# Designing a nanobody against acetyl-CoA acetyltransferase

The target is acetyl-CoA acetyltransferase from Actinomycetes, possibly a single domain of it.

Target sequence: MPQITFTMATACETVDSVYATLSSGTQTMIAKGVRAEALGETSTVHAVLAKLKPLFLSTGNTFADTASKVSDPDMKAALNKLAEAARKEATFSSFAQFRSLESMTAAPEAVLKQKCSQAGSPLQNIE

Starting nanobody, numbered sequentially along the chain: QVQLQESGGGLVQAGGSLRLTCALSERISSILALGWFRQPPGKEREFVASLFWSDGSTHYTDSVKGRFTISRDNAENTLYLQMNSLKTEDTAVYYCAALRILKALGLRIEDYWGQGTQVTVSS

Co-folded model of the target and the binder:
Amino acid sequence: MPQITFTMATACETVDSVYATLSSGTQTMIAKGVRAEALGETSTVHAVLAKLKPLFLSTGNTFADTASKVSDPDMKAALNKLAEAARKEATFSSFAQFRSLESMTAAPEAVLKQKCSQAGSPLQNIE
Amino acid sequence: QVQLQESGGGLVQAGGSLRLTCALSERISSILALGWFRQPPGKEREFVASLFWSDGSTHYTDSVKGRFTISRDNAENTLYLQMNSLKTEDTAVYYCAALRILKALGLRIEDYWGQGTQVTVSS
Repeated sequence: MPQITFTMATACETVDSVYATLSSGTQTMIAKGVRAEALGETSTVHAVLAKLKPLFLSTGNTFADTASKVSDPDMKAALNKLAEAARKEATFSSFAQFRSLESMTAAPEAVLKQKCSQAGSPLQNIE
Repeated sequence: QVQLQESGGGLVQAGGSLRLTCALSERISSILALGWFRQPPGKEREFVASLFWSDGSTHYTDSVKGRFTISRDNAENTLYLQMNSLKTEDTAVYYCAALRILKALGLRIEDYWGQGTQVTVSS
């Protein structure tokens, strides 16, 4: 009977935990992959991407699930855009493709930062 | 926030040596590359040397090859530029720079710069 609906604070805590996961070691893997790609080390690029793909899929699912549970339409829209971006990233075969998505993720991430700051639950793990 | 602090600049006679040091304010797991740039008097900032953090590979502009050596100390979180056989055209403000990957979805790389250290090579 009761709907599951997140307060903005709960949504922000959930989102922040996703960014905490992204920061704790995955940036080193991304840096390794970017370097390998610049050097033409294709097998290393594919190996790094294979390790990252489950994380991007999980990220996309979490953002989509969170979007379904928030009532704020701007937060919902931003989370859905980020879910789409994360799922798209999971399909990439090169690190150059990630750069093509930067403009798509920056604006929705700014919305998340603004909404969470306004709600008193600022994101701690995003730059 | 990552902060970079250069030191080791000064006045030196042509043919002399200096070692520049760049200290990073914190250990950084997301550094892509570190480098040195310089700005000669009345000219634009130009690339000098770079180092990929992950494997230590290096690049140099042609005018410093064989004279300058970029290196790092992982335990000290420090980048060095050993400058040998200095020439008057090496006179410049030298800047340390870092490229890091930001904590964000997607690939975002930003650069960070120190405030610079003056190197003056007299004849």

All structures and binding outcomes here are computed predictions, not measurements.

## Step 1

Q: What does swapping I to L at position 101, in the binder's CDR3, do?

A: Predicted affinity is higher, and this becomes the current lead. The starting design has no reliably modeled placement, whereas L101 now rests against target Q27 and I30. Leucine's shape may suit this helix better.

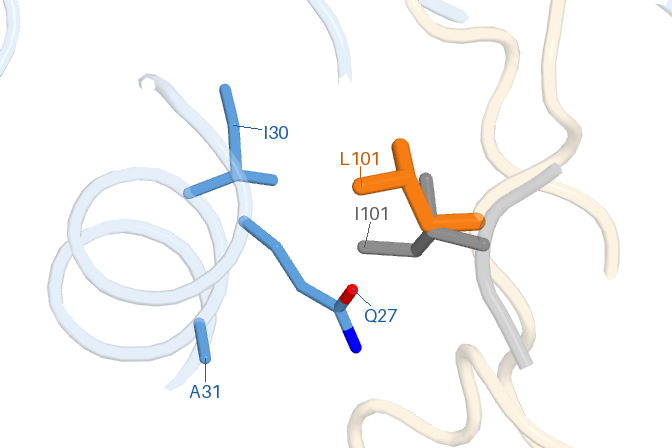
I to L at position 101, with the old side chain gray, the new one orange and target Q27, I30 and A31 blue. These views use one predicted model apiece and draw its polar contacts as dashes; the discussion ignores those that don't recur across predictions.

## Step 2

Q: What about S to F at position 54 and A to G at position 104?

A: The pair is predicted to be helpful and is kept. In CDR2, S54 only grazes target A31, while F54 covers T28, A31, K32 and R35, plausibly burying more surface. Binder position 104 stays in light contact, and binder R108 trades a salt bridge with target E102 for a hydrogen bond to the E127 backbone. This step cannot apportion the credit.

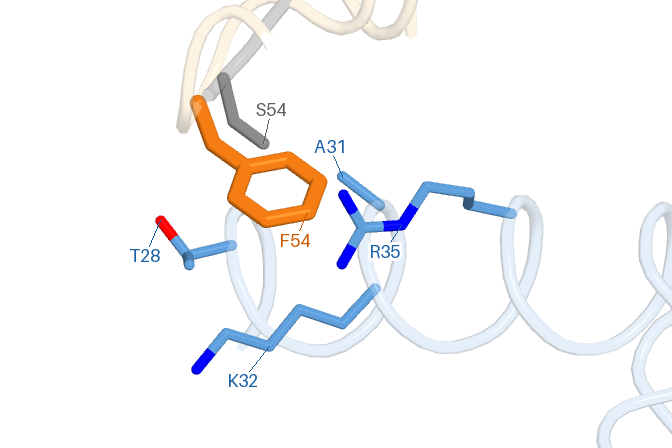
S to F at position 54, beside target T28, A31, K32 and R35.

## Step 3

Q: How do F to G at position 52 and L to K at position 105 fare?

A: The variant is predicted to bind far worse and is dropped. G52 loses the ring's contact with target R35. K105 keeps a backbone hydrogen bond to target E109 but loses leucine's packing against L82, A85, A86, E89 and T105. The binder shifts, and either loss could be responsible.

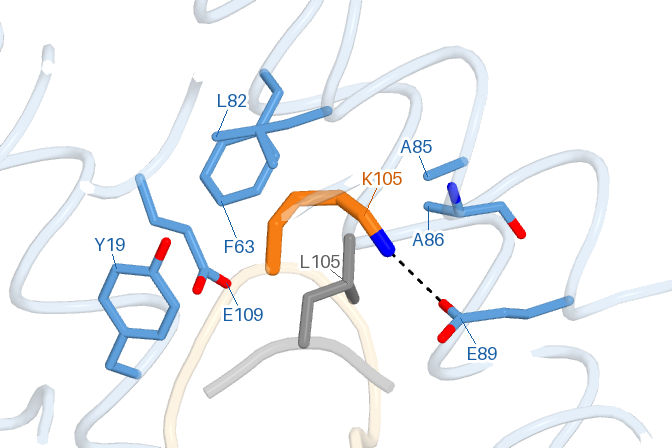
L to K at position 105, near target L82, A85, A86 and E89.

## Step 4

Q: What follows from L to I at position 32, in CDR1?

A: This is a better predicted binder and becomes the current lead. I32 keeps the contact with target A31 and adds V34, suggesting a closer fit to this nonpolar patch.

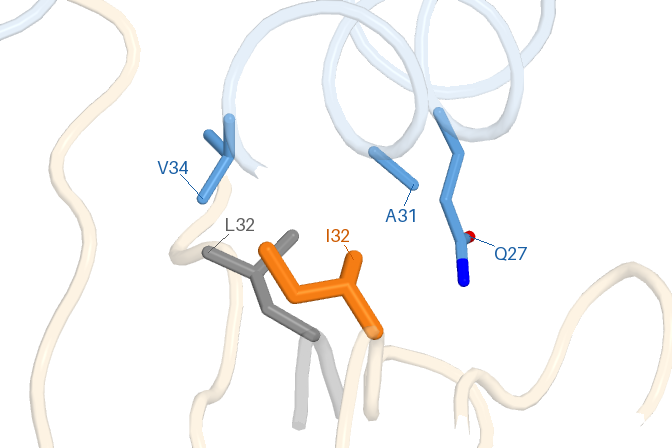
L to I at position 32, with target Q27, A31 and V34.

## Step 5

Q: What happens with G to A at position 104?

A: Predicted affinity is lower, so glycine stays. Both residues only brush the target, but with alanine, binder L105 trades target A85 and E89 for Y19 and F63, and binder R108 loses its bond to target E127. The loop may need glycine's small size or flexibility.

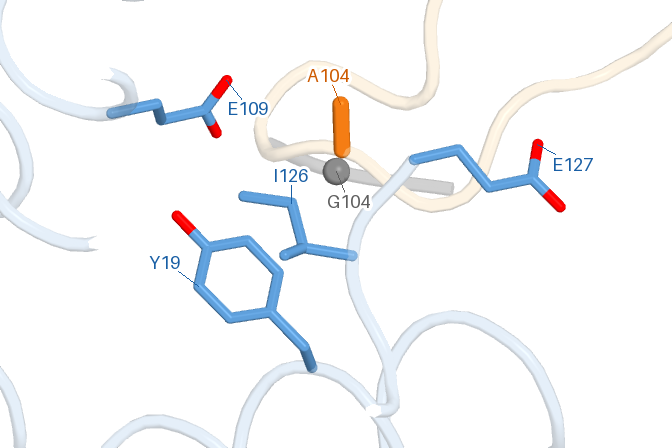
G to A at position 104, near target Y19, E109, I126 and E127.

## Step 6

Q: And R to S at position 100 with L to I at position 105?

A: This is expected to be a weaker binder, and neither swap is kept. S100 gives up a salt bridge to target E127, while I105 gains target Y19 and F63 but loses E89. The missing charge pair is a plausible cause, though it is not isolated.

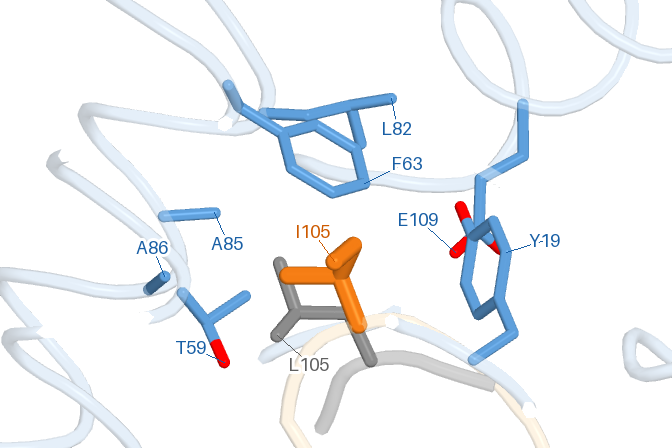
L to I at position 105, among target Y19, F63, L82 and A85.

## Step 7

Q: What comes of F to Y at position 52 and W to V at position 53?

A: The design is predicted to bind better, and both carry forward. Y52 lies against target R35 as phenylalanine does, and neither residue at 53 holds a lasting contact. Binder I32 gains target Q27, but the contacts do not clearly explain the result.

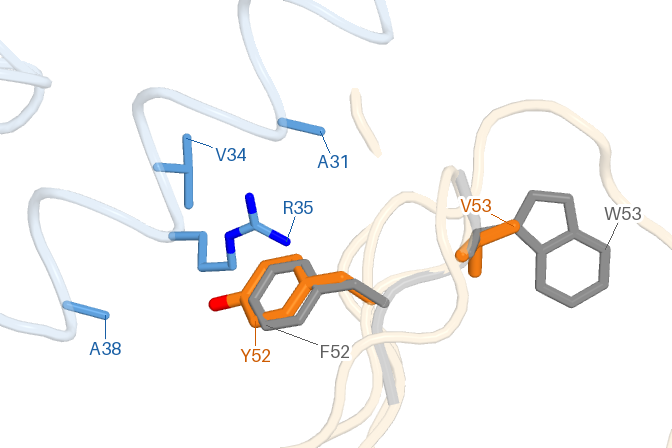
F to Y at position 52 and W to V at position 53, near target R35.

## Step 8

Q: What is the effect of I to T at position 32 and Y to S at position 52?

A: Predicted affinity is far lower, so the current lead stands. T32 only skims target Q27 and A31, where isoleucine sits snugly, and S52 loses target R35. Both smaller, polar side chains probably leave the helix less covered.

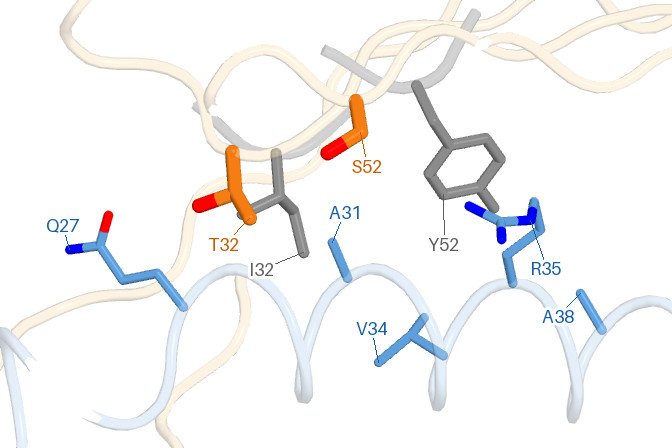
I to T at position 32 and Y to S at position 52, facing target Q27, A31 and R35.

## Step 9

Q: How about L to Q at position 105 and L to V at position 107?

A: The result is expected to be a stronger binder and becomes the current lead. Q105 packs less widely than leucine but hydrogen bonds to target E89 and the L82 backbone. V107 retains target I30, F95 and F98. Binder G104 gains a backbone bond with target N125, and binder R108 a salt bridge with target E109. These polar links may outweigh the lost contacts, though neither swap is tested alone.

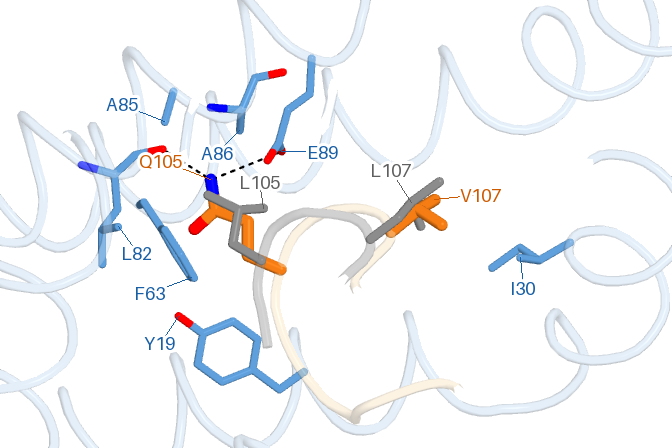
L to Q at position 105 and L to V at position 107, with target I30, L82 and E89.

## Step 10

Q: What do L to S at position 101 and V to L at position 107 do?

A: They make a much poorer predicted binder and are discarded. S101 loses leucine's packing against target Q27 and I30, while L107 adds target F56. Since earlier leads carry L107, serine is the likelier cause.

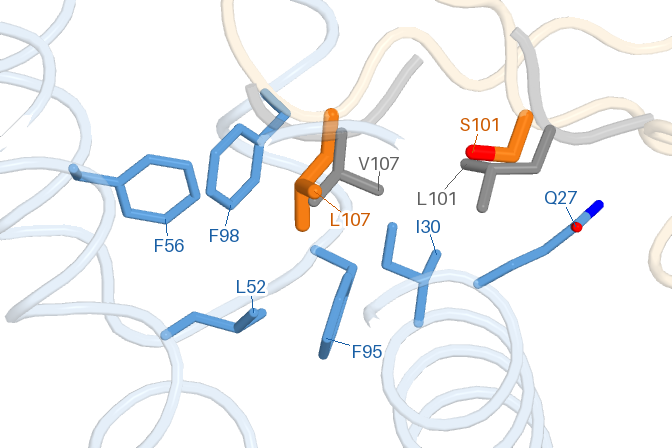
L to S at position 101 and V to L at position 107, near target Q27, I30 and F56.

## Step 11

Q: What does Y to S at position 52 do alone?

A: It is predicted to be very harmful, so tyrosine stays. Serine hardly reaches target R35, and binder I32 and F54 lose target V34 and A31, respectively. The ring seems both to cover the arginine and to steady neighboring contacts.

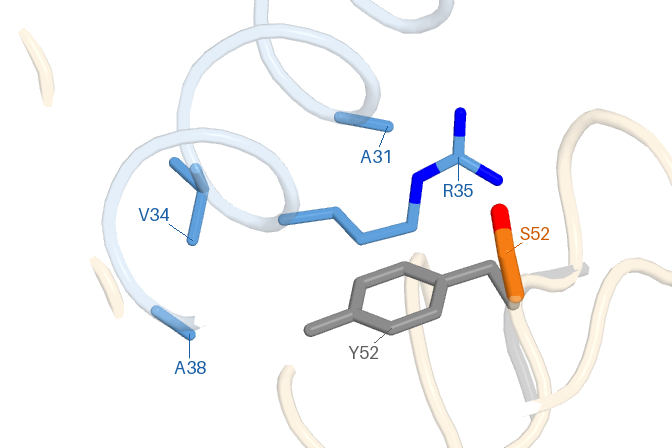
Y to S at position 52, beside target A31, V34, R35 and A38.

## Step 12

Q: How do Y to F at position 52 and G to H at position 104 fare?

A: The variant is predicted to bind far worse and is set aside. F52 still meets target R35. H104 hydrogen bonds to target E109 but loses the backbone bond with N125, and its binder neighbors K103 and Q105 also lose hydrogen bonds. As earlier leads tolerate F52, histidine probably disturbs the loop.

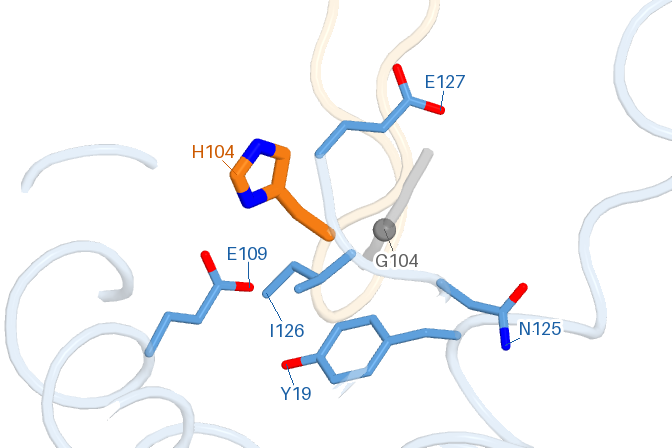
G to H at position 104, near target E109, N125 and E127.

## Step 13

Q: What happens with S to P at position 29?

A: Predicted affinity is about the same, and the current lead keeps serine. Proline, which has no backbone NH, loses the backbone hydrogen bond to target Q27, suggesting that this bond contributes little.

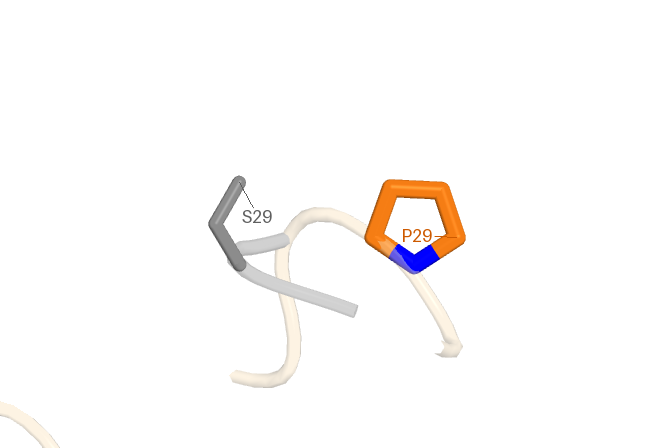
S to P at position 29, with the old binder laid onto the new pose.

## Step 14

Q: What about Y to H at position 52 and S to R at position 57?

A: This is expected to be a much weaker binder and is not kept. H52 still contacts target R35 and adds a bond to the A31 backbone. R57 replaces serine's hydrogen bond to target R35 with a nearby positive charge. Repulsion is a likely cost, though histidine may contribute.

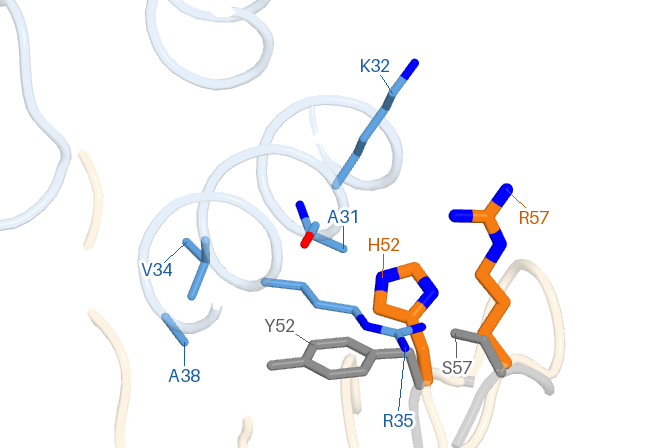
Y to H at position 52 and S to R at position 57, around target A31 and R35.

## Step 15

Q: What follows from D to N at position 55 and G to D at position 104?

A: Predicted affinity is far lower, and both are rejected. The binder can no longer be placed reliably, so its new contacts are unknown. N55 lacks the charge that pairs D55 with target R35, and D104 might crowd the loop or repel target E109.

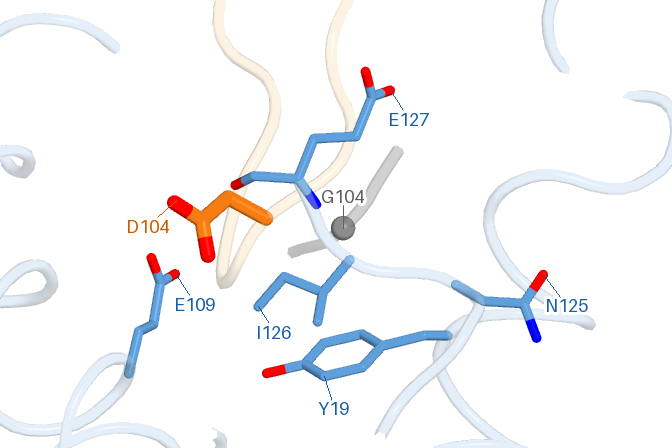
G to D at position 104, laid onto the earlier design's pose near target E109, N125 and E127.

## Step 16

Q: What comes of Y to M at position 52 and V to F at position 107?

A: The pair is predicted to be very harmful, leaving the current lead unchanged. M52 keeps target R35 and adds A31, while F107 trades target F95 for F56. Binder I32 and F54 lose target V34 and K32, respectively. The missing ring at 52 or extra bulk at 107 could be responsible.

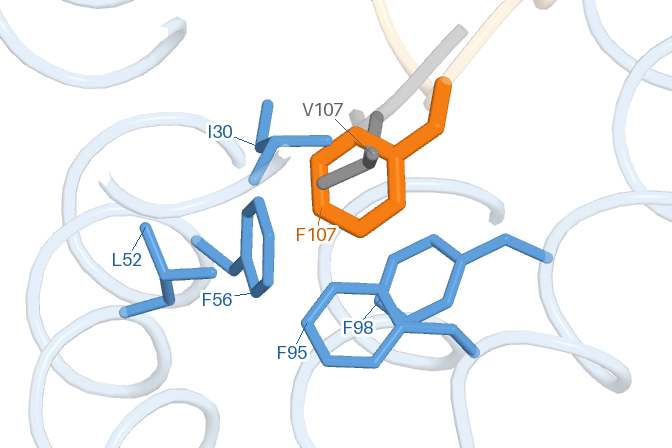
V to F at position 107, among target I30, F56, F95 and F98.

## What the target wants

The best design is the lead from step 9: QVQLQESGGGLVQAGGSLRLTCALSERISSIIALGWFRQPPGKEREFVASLYVFDGSTHYTDSVKGRFTISRDNAENTLYLQMNSLKTEDTAVYYCAALRLLKGQGVRIEDYWGQGTQVTVSS

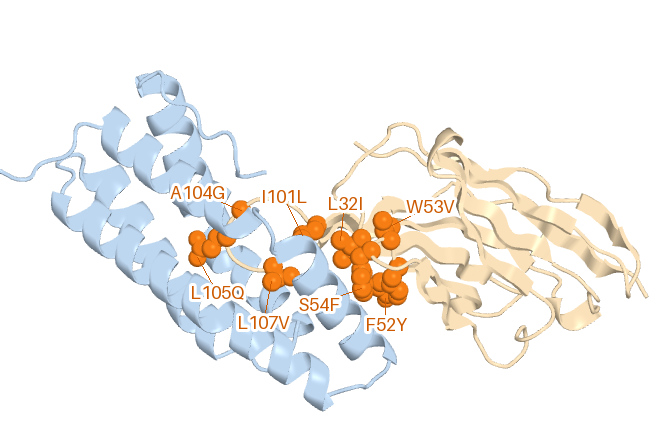
The final complex, with the target pale blue, the binder pale orange and side chains that differ from the start as orange spheres.

With I32, Y52, V53, F54, L101, G104, Q105 and V107 carried forward, it is predicted to bind far better than the start.

Along the target helix from Q27 to R35, the predictions favor nonpolar binder residues at 32 and 101 and aromatic rings at 52 and 54. Binder D55 and S57 give target R35 a negative charge and a hydrogen-bond partner.

In CDR3, they favor glycine at 104, with backbone bonds running from binder K103 and G104 to target E127 and N125. They also favor hydrogen-bonding Q105 together with compact, nonpolar V107, while binder R100 and R108 pair with target E127 and E109.

The predictions argue against serine at binder position 52 and any added side chain at 104. Paired swaps suggest, less certainly, avoiding small polar residues at 32 and 101, positive charge at 57 or 105, a bulky ring at 107, and loss of charge at 55 or 100.